The target is an HTH arsR-type domain-containing protein from Cyanobacteriota.

Target sequence: MSLIPTPSATNSHLIAAGFHALSDPIRIGVLELLRKQEQCVCDLCDALGVSQSKLSFHLKTLKEARLVNARHEGRWIYYSLNLPQFSILEAYLAEYSRLGQISPARCCDNFS

Starting minibinder sequence: SRIRREAMAAVNALMQLLNRFFEENADWYAAHPGSAKTIRMDELYNQGKALAKKFERTDDPQVLRAILARAKELYAQTEEVIAQ

All structures and binding effects described here are computed, and none was measured experimentally.

## Mutant 1: D42N

D42N, in the binder's second helix, is predicted to impair binding severely. Asp42 rests against target Ser53 and hydrogen-bonds to both its backbone and its side chain, whereas the mutant cannot be placed reliably on the target. Asparagine is nearly the same size, which suggests that the charged carboxylate matters. The starting design remains the running best.

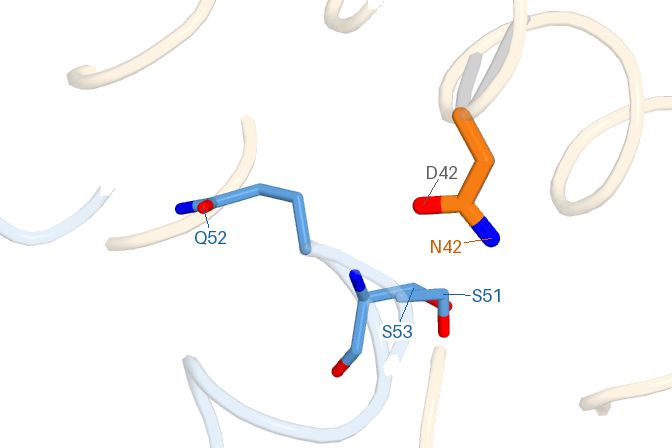
D42N laid onto the earlier design's pose, with the old side chain gray, the new one orange, and target Ser51, Gln52 and Ser53 blue. Here and below, any dashes link polar atoms that lie close in one sampled model; the text goes by what most predictions agree on, which may be fewer bonds.

## Mutant 2: N12G

With N12G, in the first helix, predicted affinity is essentially unchanged. Asn12 hydrogen-bonds to and lies against target Arg75, which glycine hardly reaches, and binder Val11 also loses touch with that arginine. New links may compensate: binder Lys53 forms a salt bridge with target Asp43, and binder Glu56 a hydrogen bond with target Trp76. The substitution is not kept.

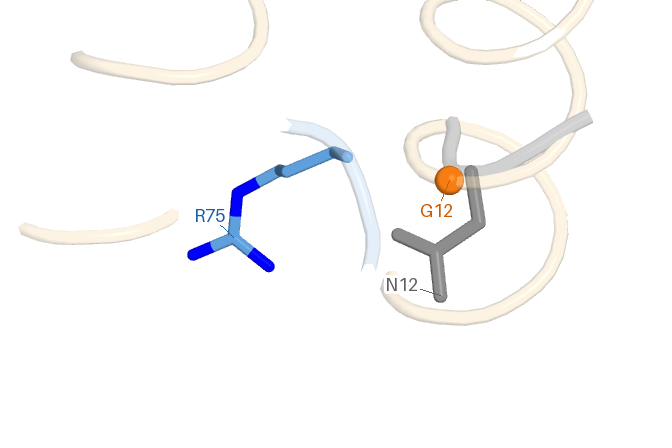
N12G beside target Arg75.

## Mutant 3: Y29V

Y29V, in the first helix, is predicted to improve binding. Both side chains contact target Ser53, so the compact valine may simply fit there more easily than an aromatic ring. Elsewhere, binder Glu23 gains packing against target His72, while binder Ala26 loses contact with target Phe57. This mutant becomes the running best.

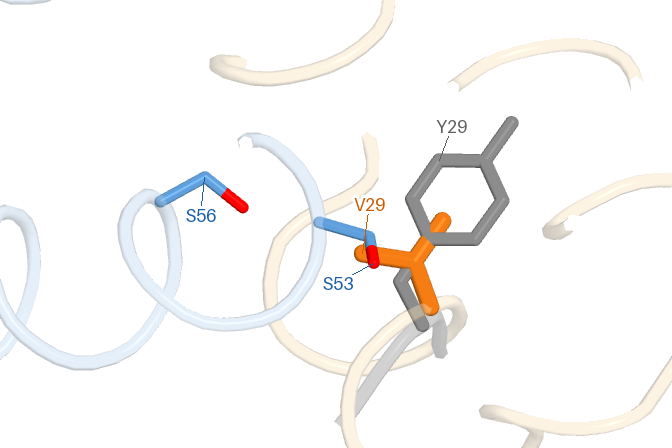
Y29V with target Ser53 and Ser56.

## Mutant 4: T38N

Predicted affinity is much lower with T38N, in the second helix. Threonine and asparagine alike only graze target Ser53, so the contacts do not explain the loss. Thr38 stays.

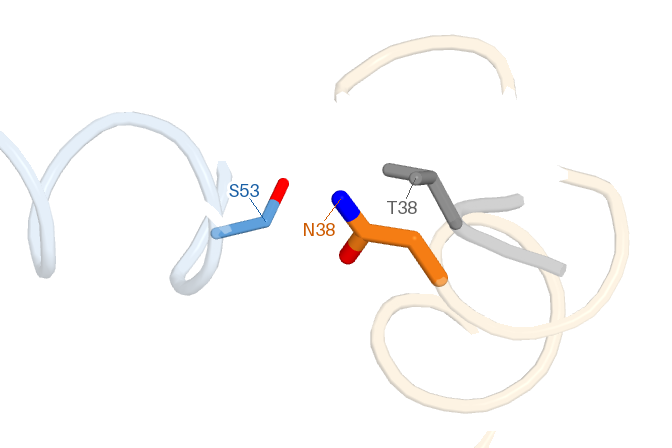
T38N near target Ser53.

## Mutant 5: V29R

The V29R mutant is predicted to bind far worse than the running best. Val29 sits against target Ser53, but with arginine no dependable model of the complex emerges. A long, charged side chain probably suits this spot less than either valine or tyrosine, and valine is retained.

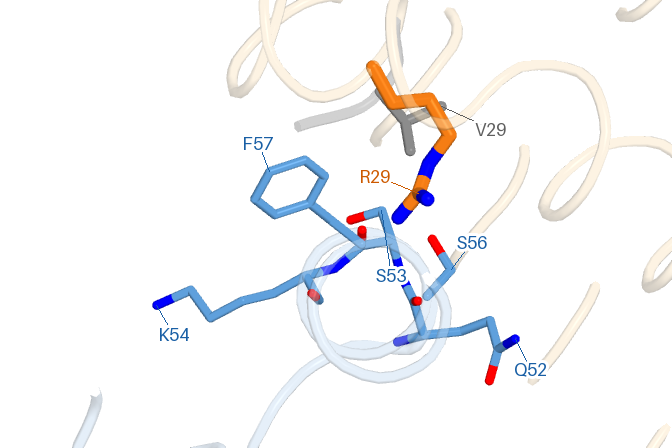
V29R overlaid on the earlier design's pose, near target Ser53, Lys54 and Phe57.

## Mutant 6: D42M

D42M sharply lowers predicted affinity. Methionine cannot reproduce the hydrogen bonds from Asp42 to target Ser53, and the mutant's placement is uncertain. Hydrophobic bulk seems a poor replacement for those polar contacts, so Asp42 stays.

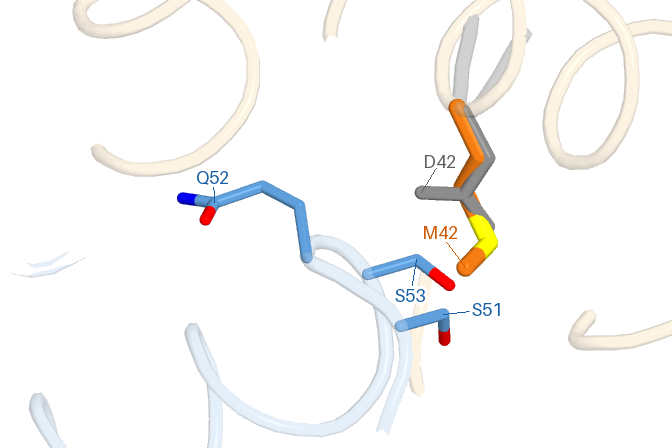
D42M on the earlier design's pose, with target Ser51, Gln52 and Ser53.

## Mutant 7: N12A

N12A is predicted to impair binding and is set aside. Alanine gives up the hydrogen bond and most of the contact that Asn12 makes with target Arg75. Glycine loses these too without a net penalty, but that mutant gains contacts elsewhere and this one does not. That may account for the difference, although the two also differ at binder position 29.

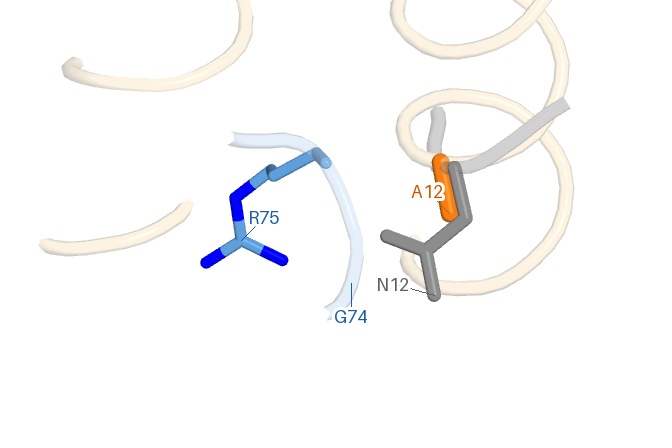
N12A beside target Gly74 and Arg75.

## Mutant 8: D42Y

With D42Y, the design is predicted to bind much worse. No convincing bound arrangement is found, and the likely reason is that a large, neutral ring cannot stand in for the small carboxylate bonded to target Ser53. The running best is unchanged.

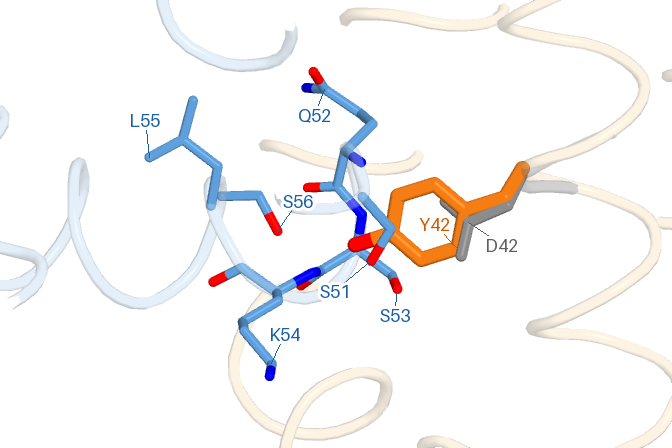
D42Y superimposed on the earlier design's pose, with target residues Ser51 through Ser56.

## Mutant 9: N19R

Predicted affinity is lower with N19R, in the first helix. Asn19 hydrogen-bonds to the backbone of target Arg75 and touches target Ile77. Arginine keeps the Ile77 contact and reaches target His72, but the backbone bond disappears, and binder Glu23 no longer packs against either residue. A new hydrogen bond between binder Tyr45 and target Gln52 apparently does not cover these losses. Asn19 is retained.

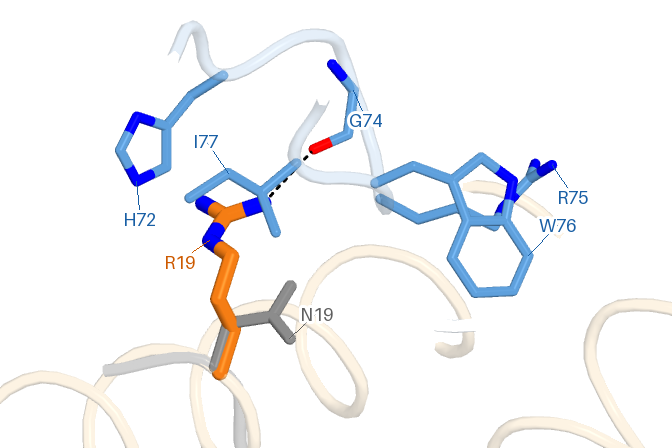
N19R among target His72, Arg75 and Ile77.

## Mutant 10: D42E

D42E is predicted to impair binding, though less severely than the earlier substitutions here. Glutamate preserves the charge and the hydrogen bonds to target Ser53, adds one to the backbone of target Gln52, and shifts its packing from Ser53 to target Ser51 and Gln52. Binder Met15 also gains contact with target Trp76.

These added contacts do not explain a loss. Taken together, the variants suggest that the site needs a carboxylate and best accommodates the shorter reach of aspartate, which stays.

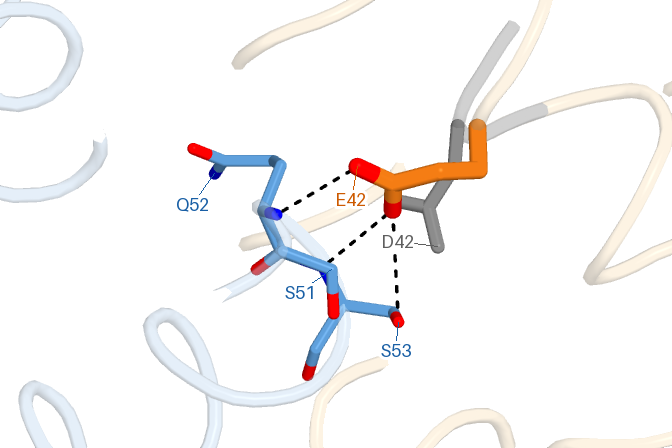
D42E with target Ser51, Gln52 and Ser53.

## Mutant 11: A26R

A26R, in the first helix, brings a large drop in predicted affinity. Ala26 tucks against target Ser56 and Lys60, while the mutant has no reliable bound position. Arginine probably crowds this space and brings a positive charge close to the lysine. Alanine is kept.

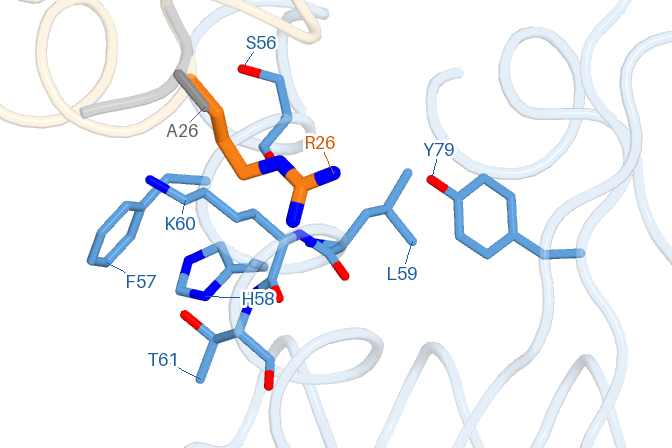
A26R placed on the earlier design's pose, near target Ser56, Phe57 and Lys60.

## Mutant 12: K53T

The second-helix substitution K53T is predicted to impair binding greatly. In the running best, binder Lys53 forms salt bridges with target Asp43 and Asp46. Threonine has neither the charge nor the length to do so, which may be why the complex can no longer be modelled with confidence. The lysine remains.

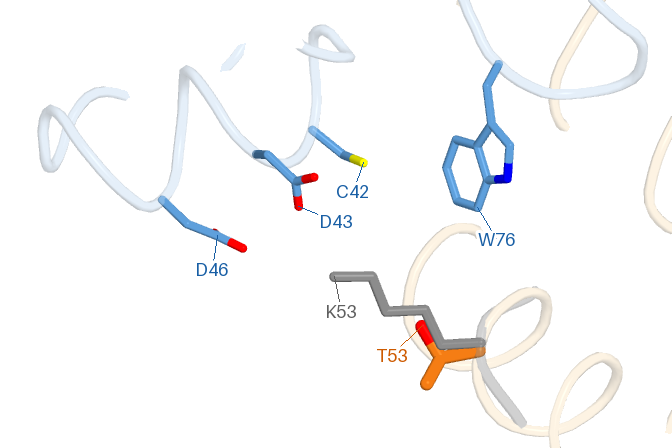
K53T on the earlier design's pose, with target Cys42, Asp43, Asp46 and Trp76.

## Mutant 13: F22Y

Predicted affinity is far lower after F22Y, in the first helix. Phe22 lies against target Gln52 and Ser53, and tyrosine keeps those contacts while extending to target Ser56. However, packing is lost between binder Glu23 and target His72, and between binder Phe55 and target Arg75. The added hydroxyl may be costly to bury or may nudge the binder out of position. Phe22 stays.

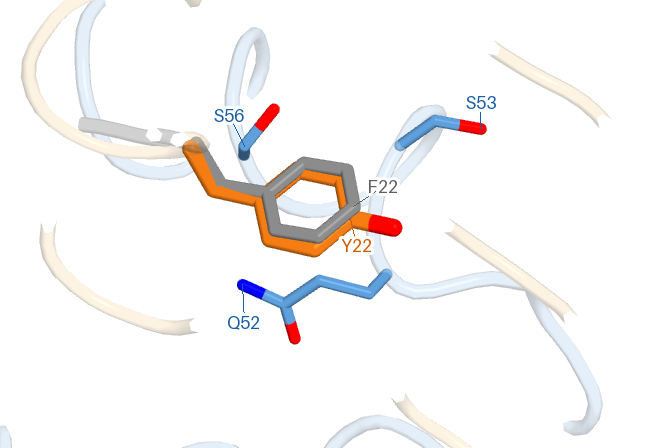
F22Y against target Gln52, Ser53 and Ser56.

## Mutant 14: D27L

The D27L mutant, altered in the first helix, is predicted to bind about as well as the running best. Leucine trades the salt bridge between Asp27 and target Lys60 for contact with target Phe57, and binder Ala26 likewise swaps Lys60 for Phe57. Hydrophobic packing seems to offset the lost charge pair. The substitution is not carried forward.

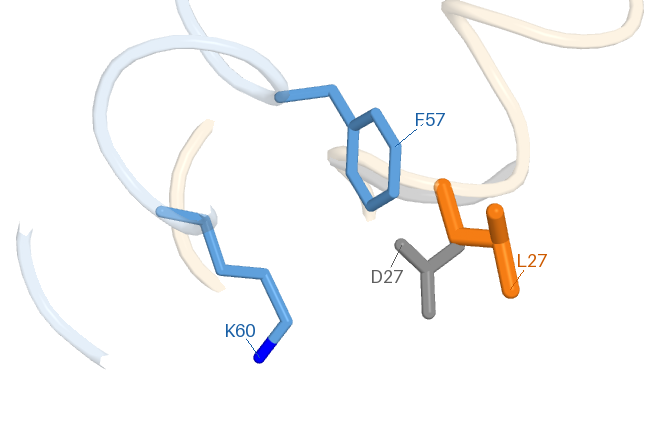
D27L with target Phe57 and Lys60.

## Mutant 15: Q16F

Q16F, in the first helix, lowers predicted affinity. Gln16 hydrogen-bonds to the backbone of target Gly74, whereas phenylalanine can only lean on that residue and the neighbouring Arg75. Binder Glu23 also loses its packing against target His72. This stretch of loop backbone appears to prefer a polar partner, and Gln16 is retained.

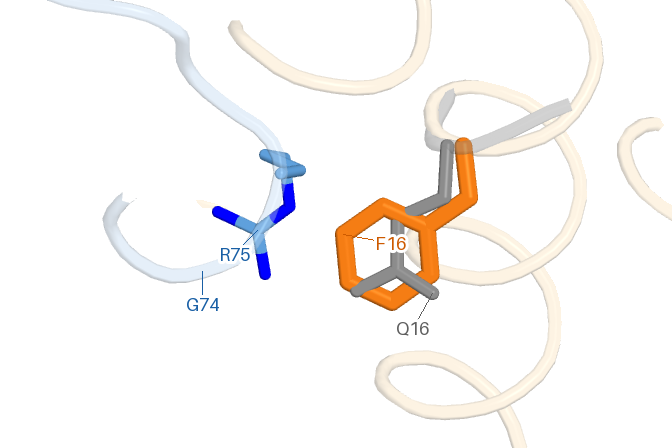
Q16F beside target Gly74 and Arg75.

## Mutant 16: K49V

With K49V, in the second helix, the design is predicted to bind better. Lys49 contacts target Cys42 and Trp76 and forms a salt bridge with target Asp46. Valine loses the bridge but keeps the packing, and binder Glu56 now also packs against Trp76. A short, nonpolar side chain plausibly suits the cysteine and tryptophan well enough to outweigh the lost charge pair. This mutant becomes the running best.

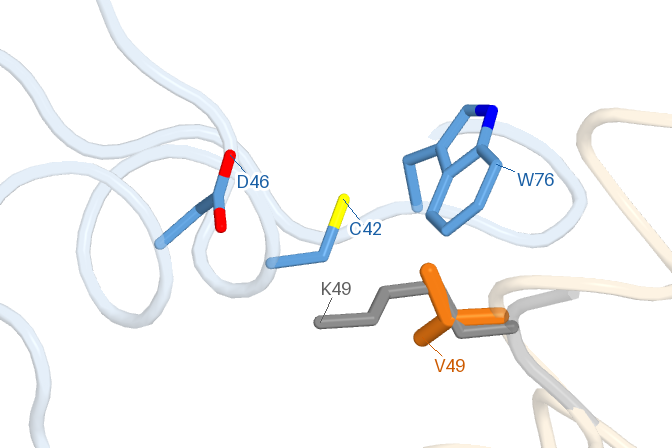
K49V with target Cys42, Asp46 and Trp76.

The best design of the series carries Y29V+K49V. It is predicted to bind far better than the start, and its interface is modelled with confidence.

Final sequence: SRIRREAMAAVNALMQLLNRFFEENADWVAAHPGSAKTIRMDELYNQGVALAKKFERTDDPQVLRAILARAKELYAQTEEVIAQ

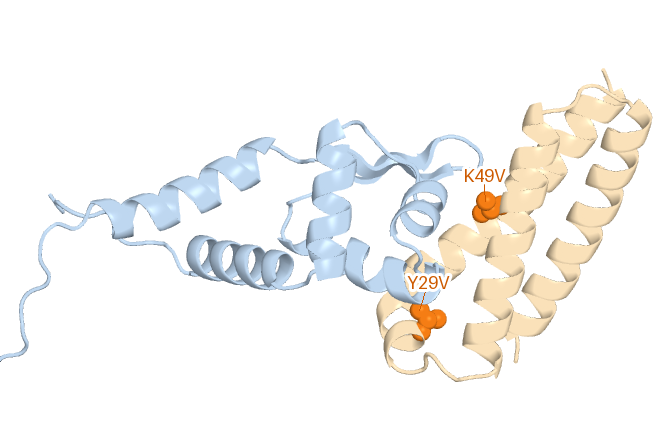
The whole final complex, with the target pale blue, the binder pale orange and the Y29V+K49V side chains as orange spheres.

Around target Gln52 and Ser53, the predictions favor a hydrogen-bonding aspartate at binder position 42, with phenylalanine at 22 and a compact valine at 29. Nearby, they favor a small alanine at 26 against target Ser56 and Lys60, and threonine over asparagine at 38 for reasons that remain unclear. Along the target's Gly74–Arg75 loop, they favor the amides of binder Gln16 and Asn19, which bond to the backbone. Beside target Cys42 and Trp76, they favor nonpolar valine at binder position 49, with lysine at 53 to pair with target Asp43.

There is some latitude at binder position 27, which accepts leucine, and at 12, where glycine matches asparagine although alanine falls short. The predictions argue against arginine at 19, 26 or 29, tyrosine at 22, phenylalanine at 16 and threonine at 53, and against replacing Asp42 even with its closest chemical relatives.